Nanobody variants against a GIY-YIG catalytic domain protein

The target is a GIY-YIG catalytic domain protein from Neisseria shayeganii.

Target sequence: MAEAANQWCVYLIRCADDTFYCGISNRPALRWAAHCAGQAARYTRSRGVKEMRLLSVGLSRSAAGREEWRIKQLNRQQKQLLWAAVVETDRIWRQEA

Starting nanobody, numbered sequentially rather than by an antibody scheme: QVQLQESGGGSVQPGGSLTLSCAASGYTGSIEAIGWFRQAPGKENEGVAAIRRSDGSTTYADSVKGRFTISRDNAKDTVYLRMNSLKPEDTAIYYCASVSFDRGTGTFAFYWGQGTQVTVSS

Modelled complex:
Amino acid sequence: MAEAANQWCVYLIRCADDTFYCGISNRPALRWAAHCAGQAARYTRSRGVKEMRLLSVGLSRSAAGREEWRIKQLNRQQKQLLWAAVVETDRIWRQEA
Amino acid sequence: QVQLQESGGGSVQPGGSLTLSCAASGYTGSIEAIGWFRQAPGKENEGVAAIRRSDGSTTYADSVKGRFTISRDNAKDTVYLRMNSLKPEDTAIYYCASVSFDRGTGTFAFYWGQGTQVTVSS
Repeated sequence: MAEAANQWCVYLIRCADDTFYCGISNRPALRWAAHCAGQAARYTRSRGVKEMRLLSVGLSRSAAGREEWRIKQLNRQQKQLLWAAVVETDRIWRQEA
Repeated sequence: QVQLQESGGGSVQPGGSLTLSCAASGYTGSIEAIGWFRQAPGKENEGVAAIRRSDGSTTYADSVKGRFTISRDNAKDTVYLRMNSLKPEDTAIYYCASVSFDRGTGTFAFYWGQGTQVTVSS
């Protein structure tokens, strides 16, 4: 079966040093577990992680990639404001893992 | 077109109070959060306070916690920053900023005001 065309999310991780990492995934609970284990990205492994929030869900892979690229262009203040804007959705994606 | 308009800046003695306002208009989507940033001469722009639209939760910089209060007028898309116990270190240009989300495109848009000067000196 083709990958579900609209199952991708864009996520933001608050690192232990209060910097932010942006990524995409179609299995966010597994991706979060990998970040927590230091097995997902050098950036988050070296800095540690505190929390992940989903910015967008239900995207195609290409739409998620485009949004990820836009988020990575944001400065620190824009990411801080974006983080404040997004409610924690931990229960939804963690329960569905 | 989105506009953010700050007001309420001015000069005050140490220990004094000011209330800043940020009026938001011209949105085609929904405002997700509004916050305040400040830039003192020779310093990096720093976040001061923010309020989330969906549940009204607030965040504050450690340097202002207990002295500043952010609040929202639900009817007007206006956000206030009440600043008490002001110190010379609070002297800065204060900027209102917002983020909006367009559910149709899945994108965030950011807007900044022009800034309002706050000066705390004897």

All structures and outcomes here are computed, not measured, and each effect is judged at the predicted binding interface.

What does E32R do in the nanobody's CDR1? Result: it is expected to help. Both the old glutamate and the new arginine only graze the target's A85, so the contacts do not explain the gain. The reversal from negative to positive charge may matter, but no new charge pair appears at this position. This variant becomes the current lead.

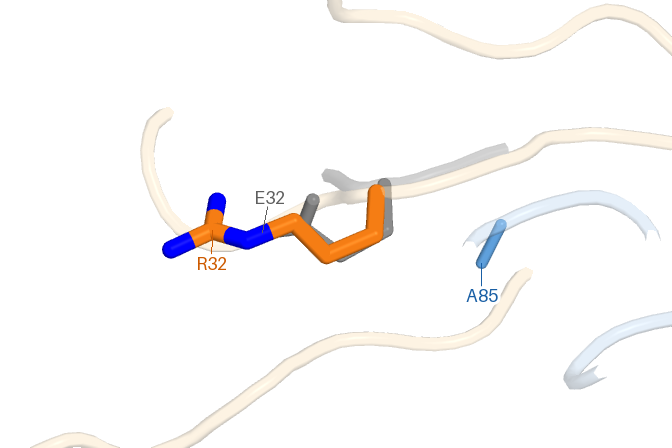
E32R near the target's A85, with the old side chain in gray, the new one in orange and target residues in blue. Only one of the repeated predictions is pictured each time, with dashes for its possible hydrogen bonds; the text follows the consensus of the predictions, so the two can differ.

How does the lead respond to R52W in CDR2? Result: the replacement is predicted to be severely damaging. The arginine hydrogen bonds to the backbone of the target's A84 and V86 and rests against A85 and V87, despite lying near the target's similarly charged R53. With tryptophan, the nanobody cannot be placed reliably. A rigid ring probably cannot reproduce the reach and hydrogen bonding of arginine.

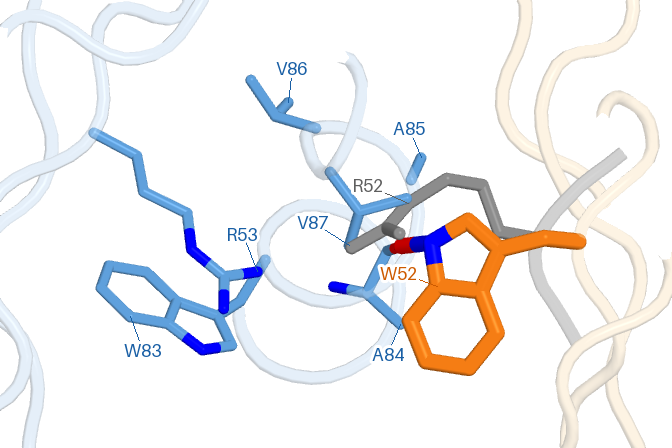
R52W with the target's R53 and the stretch from W83 to V87.

What happens with G35Y, at the end of CDR1? Result: it is expected to hurt. Glycine makes only glancing contact with the target's L81, whereas tyrosine lies against L81, L82 and A85. However, the nanobody also binds in a different orientation in the model, suggesting that making room for the ring costs more than its contacts return.

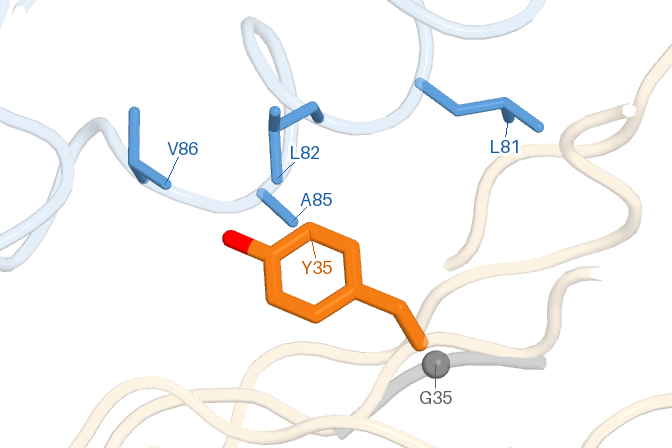
G35Y with the target's L81, L82, A85 and V86, the old binder overlaid on the new pose.

How does F110L fare in CDR3? Result: the prediction is that it hurts. Phenylalanine sits against the target's L74, Q78, L81 and L82, a largely hydrophobic patch, and leucine keeps only Q78 and L82. The nanobody's V99 gains contact with the target's A85, and its F108 forms a backbone hydrogen bond to the target's R70. These apparently do not make up for the smaller side chain's poorer coverage.

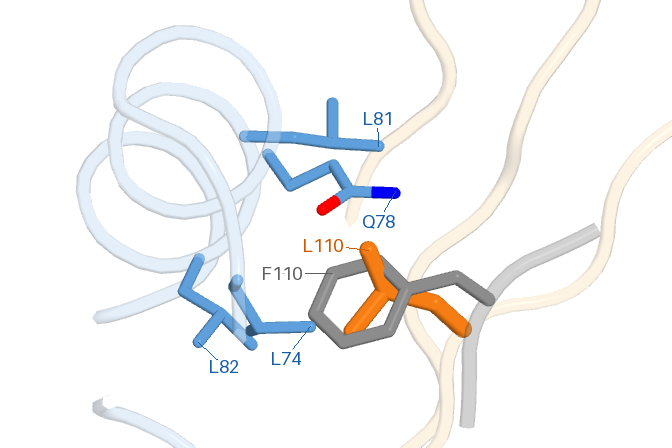
F110L with the target's L74, Q78, L81 and L82.

What is the effect of S98I, early in CDR3? Result: it is predicted to be tolerated, with about the same outcome as the lead. Serine and isoleucine alike just brush the target's L81, so the added hydrophobic bulk seems to find nothing useful to cover. The lead keeps its serine.

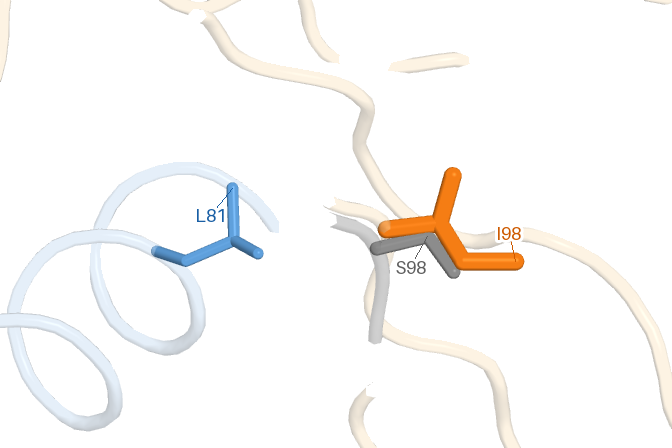
S98I beside the target's L81.

What about G35W in CDR1? Result: this is expected to hurt badly. In place of glycine's faint contact with the target's L81, tryptophan leaves no dependable model of the complex. Taken with the tyrosine variant, this suggests that position 35 has too little space for an aromatic ring.

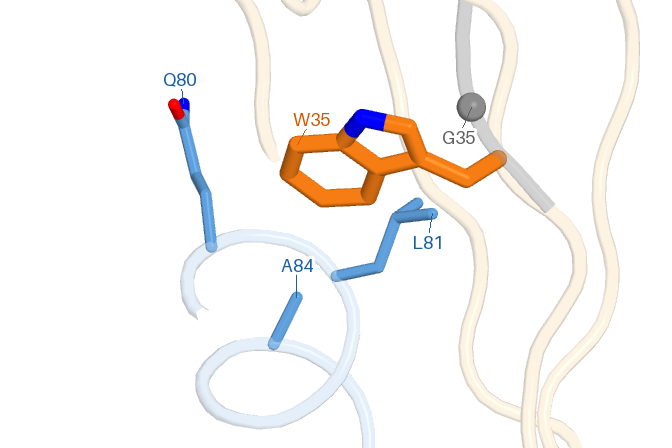
G35W with the target's Q80, L81 and A84.

What does F110Y do in CDR3? Result: it is predicted to be damaging. Tyrosine differs from phenylalanine only by a hydroxyl, yet it retains the target's L74 and L82 while losing Q78 and L81. The polar tip may be awkward in this greasy patch and shift the ring, so aromatic character alone does not seem to be enough.

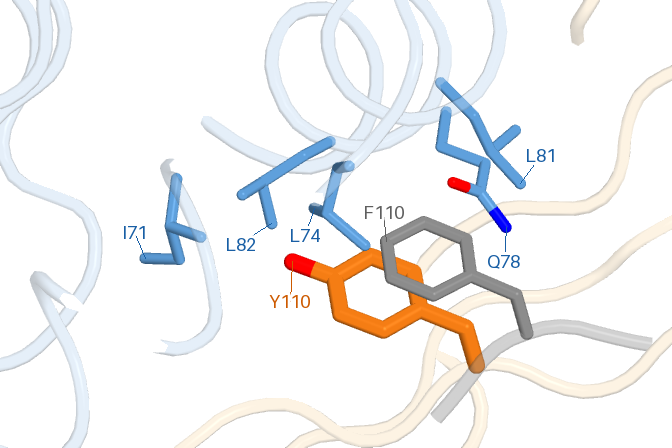
F110Y with the target's I71, L74, Q78, L81 and L82.

How does the lead take V99W, also in CDR3? Result: a large, damaging effect is predicted. Valine nestles against the target's L81, but with tryptophan no trustworthy binding arrangement emerges. The compact valine probably fits a space between the nanobody and the target helix that is too tight for a double ring.

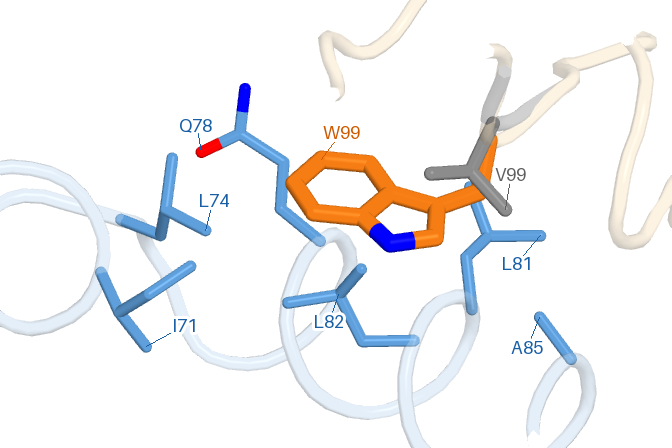
V99W overlaid on the earlier design's pose, with target residues including L74, Q78, L81, L82 and A85.

What comes of F108D in CDR3? Result: it is predicted to be advantageous. Phenylalanine touches the target's L55 and L82. Aspartate gives up L55, keeps L82 and forms a salt bridge with the target's positively charged R70. Elsewhere, the nanobody's R32 settles against the target's A85, its Y60 makes a backbone hydrogen bond to the target's R14, and its D62 pairs with the target's K50. The gain may come from both the local charge pair and these wider adjustments. The current lead now carries E32R + F108D.

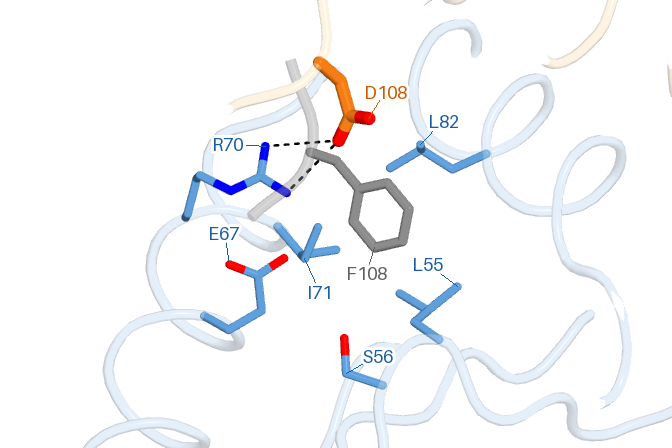
F108D with target residues including L55, E67, R70 and L82.

What does T59W do in CDR2? Result: it is expected to hurt. Threonine lightly skims the target's R14, R53, W83 and A84, while tryptophan presses against R14 and Q80. The nanobody's Y60 loses its backbone hydrogen bond to the target's R14, and its D108 ends up near the target's E67, another negative charge. The ring may be nudging the nanobody into a less favorable position.

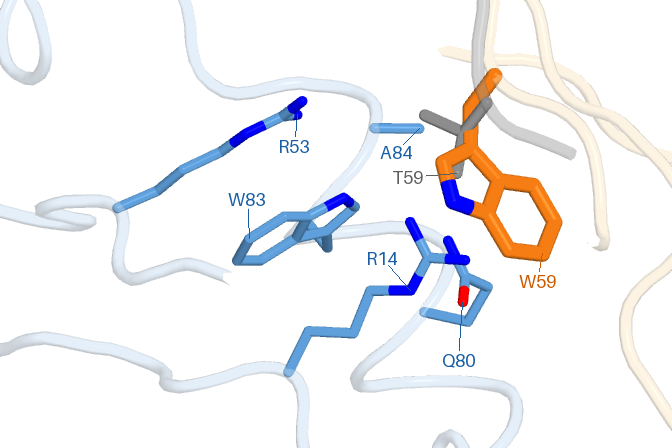
T59W with the target's R14, R53, Q80, W83 and A84.

How does R32V fare in CDR1? Result: it is expected to hurt a great deal. Valine contacts the target's A85 just as arginine does in the current lead, although the nanobody's T107 loses contact with the target's R70. That hardly explains so large an effect. Since arginine outperforms both glutamate and valine, its positive charge may be contributing in a way the direct contacts do not reveal.

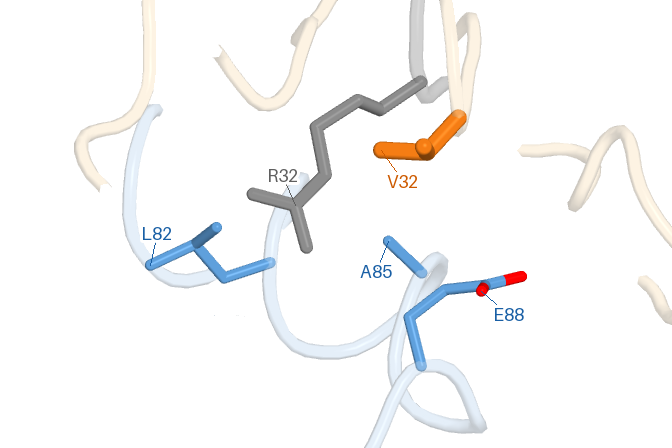
R32V with the target's L82, A85 and E88.

What happens with F110G in CDR3? Result: the predicted damage is severe. Glycine removes the ring that covers the target's L74, Q78, L81 and L82, and the position of the nanobody becomes uncertain. It also makes the loop more flexible. With leucine and tyrosine both falling short too, phenylalanine looks like a closely fitted hydrophobic anchor.

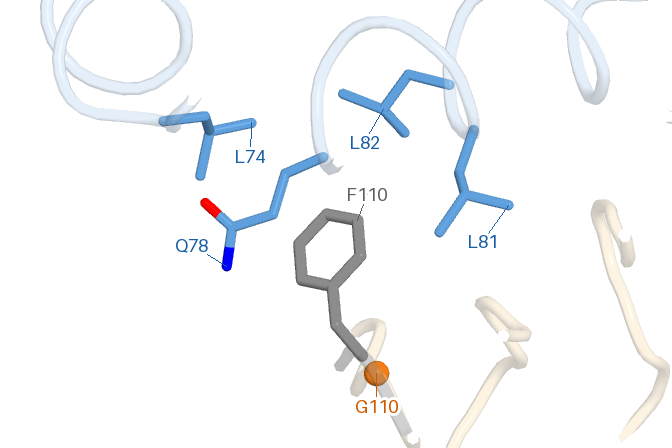
F110G overlaid on the earlier design's pose, with the target's L74, Q78, L81 and L82.

What does R52W do now that the lead carries D108? Result: it is again predicted to be highly damaging. The lead's arginine still hydrogen bonds to the backbone of the target's A84 and V86 and lies along A85 and V87, and tryptophan again yields no credible complex. The change in CDR3 does not appear to lessen the dependence on this CDR2 residue.

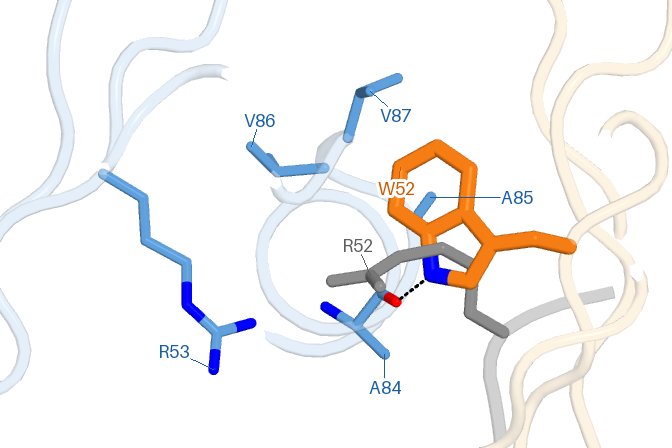
R52W with the target's R53, A84, A85, V86 and V87.

And what of R52Y at the same position? Result: it is expected to hurt heavily. Tyrosine removes the like-charge encounter with the target's R53 and offers a hydroxyl, but the model finds no reliable way to seat the nanobody. Arginine's flexible chain and hydrogen-bonding tip probably suit the target backbone around A84 and V86 in a way that neither aromatic residue can match.

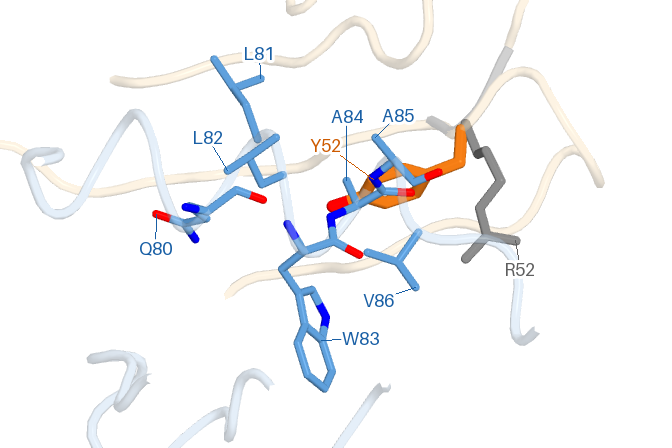
R52Y overlaid on the earlier design's pose, with the target's Q80 through V86.

What is the effect of A33Y in CDR1? Result: the replacement is predicted to be very damaging. The nanobody's alanine meets the target's A84 and A85, and tyrosine leaves the binding arrangement unresolved. Small side chains facing each other let two backbones approach closely, so a ring here likely pushes the surfaces apart.

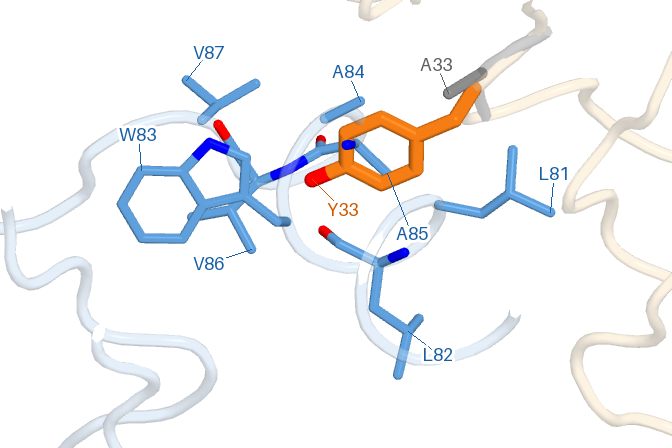
A33Y overlaid on the earlier design's pose, with the target's L81 through V87.

How does A97W fare at the base of CDR3? Result: it is expected to hurt substantially. Alanine has only marginal contact with the target's L81, and the tryptophan variant has no convincing placement on the target. As at position 35, a weak contact need not mean spare room. The ring may crowd either the interface or the nanobody's own structure.

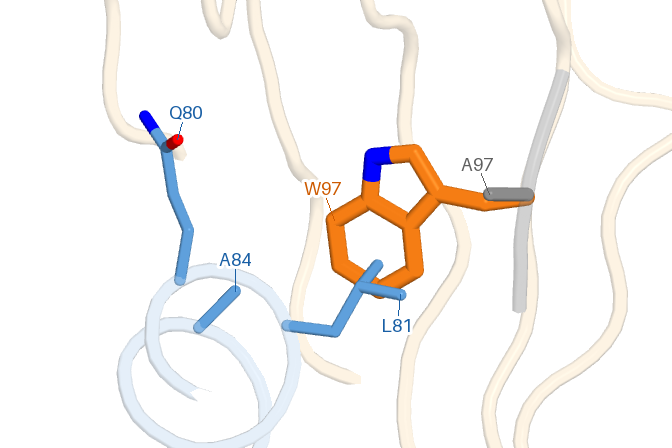
A97W overlaid on the earlier design's pose, with the target's Q80, L81 and A84.

What does D108W do in CDR3? Result: the prediction is that it helps. Aspartate's salt bridge to the target's R70 goes, but tryptophan keeps L82, spreads over L55, A85 and V86, and hydrogen bonds to the backbone of L55. The residue also makes backbone hydrogen bonds to the target's E67 and R70. Its broad ring, with an NH donor on one edge, seems well suited to a hydrophobic site bordered by backbone.

Nearby, the nanobody's G106 gains a backbone hydrogen bond to the target's S56, and its T107 meets the target's E67. The nanobody's R32, A33 and F37 lose contacts with the target's A85, A84 and Q80 respectively, a trade that appears worthwhile. The current lead keeps R32 and now has W108.

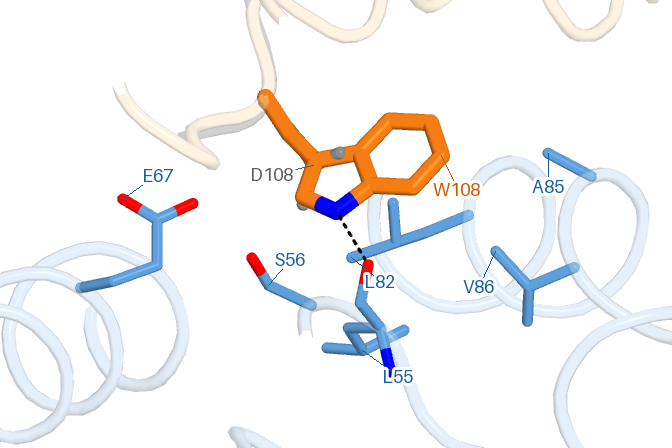
D108W with the target's L55, S56, E67, L82, A85 and V86, the old binder overlaid on the new pose.

What follows from W108Y at this position? Result: it is predicted to be strongly damaging. Tyrosine keeps contact with the target's L55, L82 and V86 and the backbone hydrogen bond to R70, but loses A85 and the hydrogen bonds to L55 and E67. The nanobody's N45 also loses its backbone bond to the target's Q77, and its R52 comes away from the target's A85. New contacts from the nanobody's R32 and V99 to the target's A85, and from its F37 to the target's Q78, do not compensate. Tryptophan's particular shape and donor position probably both matter.

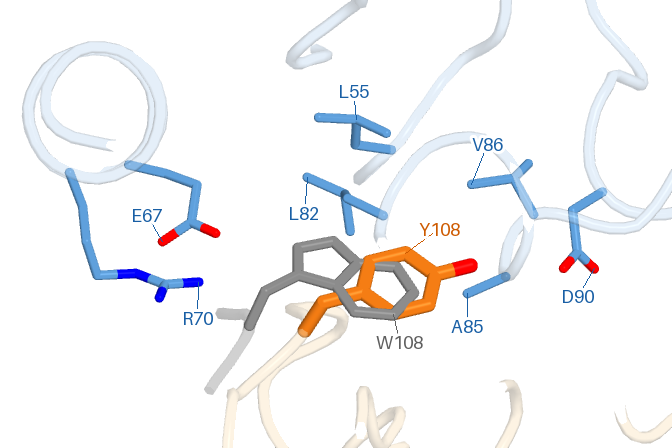
W108Y with target residues including L55, E67, R70, L82, A85 and V86.

How does the lead respond to D55Y in CDR2? Result: it is expected to hurt. Neither aspartate nor tyrosine holds a consistent contact with the target. The nanobody's R52, however, moves away from the target's R53 and loses its hydrogen bond to the backbone of the target's A84. The aspartate may help position that arginine, which would make the effect indirect.

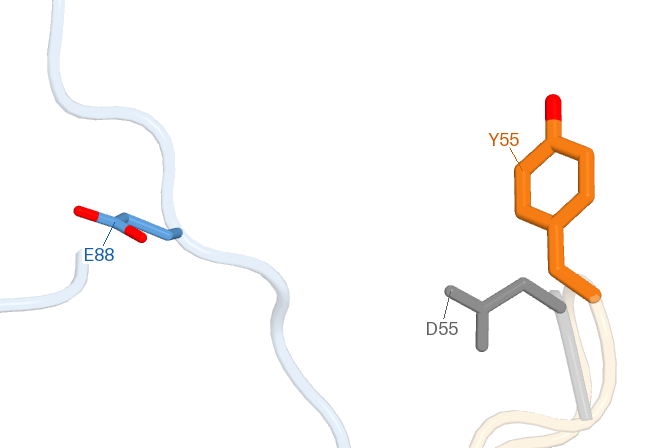
D55Y with the target's E88.

The best design overall carries E32R + F108W relative to the start, with tryptophan reached by way of aspartate. It is predicted to be far better than the starting nanobody, and its interface is modelled with confidence.

Final sequence: QVQLQESGGGSVQPGGSLTLSCAASGYTGSIRAIGWFRQAPGKENEGVAAIRRSDGSTTYADSVKGRFTISRDNAKDTVYLRMNSLKPEDTAIYYCASVSFDRGTGTWAFYWGQGTQVTVSS

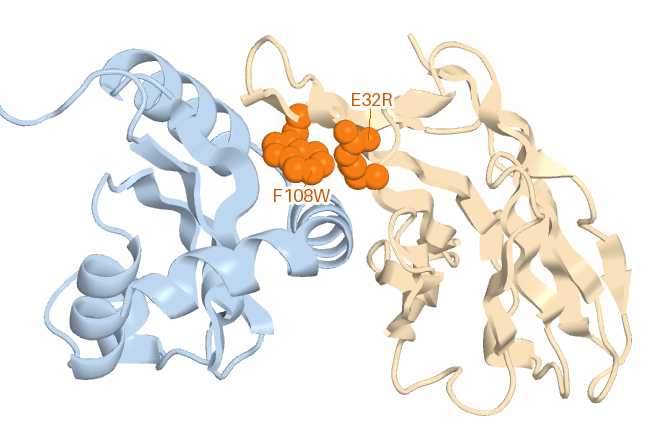
The whole final complex, with the target in pale blue, the nanobody in pale orange and the side chains that differ from the start as orange spheres.

The predictions favor a binder that covers the target's helical surface from Q77 to V87 and reaches across to L55, S56, E67 and R70. In CDR3, they favor tryptophan at 108, combining hydrophobic contact with a hydrogen bond to the backbone of the target's L55. They also favor phenylalanine at 110 against the target's L74, Q78 and L82, and a compact valine at 99 against the target's L81. The nanobody's F101, G106 and T107 extend this grip to the target's S56 and E67, while its framework residues F37, N45 and W112 meet the target around Q77, Q78 and L81, though none of these was varied.

In CDR2, the predictions favor arginine at 52 to hydrogen bond with the target's backbone at A84, with aspartate at 55 as a possible support. In CDR1, they favor a small alanine at 33 against the target's A85, and arginine at 32 for reasons the contacts leave unclear. They argue against aromatic bulk at nanobody positions 33, 35, 52, 55, 59, 97 and 99, against shrinking F110 or giving it a hydroxyl, and against exchanging W108 for tyrosine. Among the positions tried, extra ring size is predicted to pay off only at 108, where the target offers both a hydrophobic surface and a hydrogen-bond partner.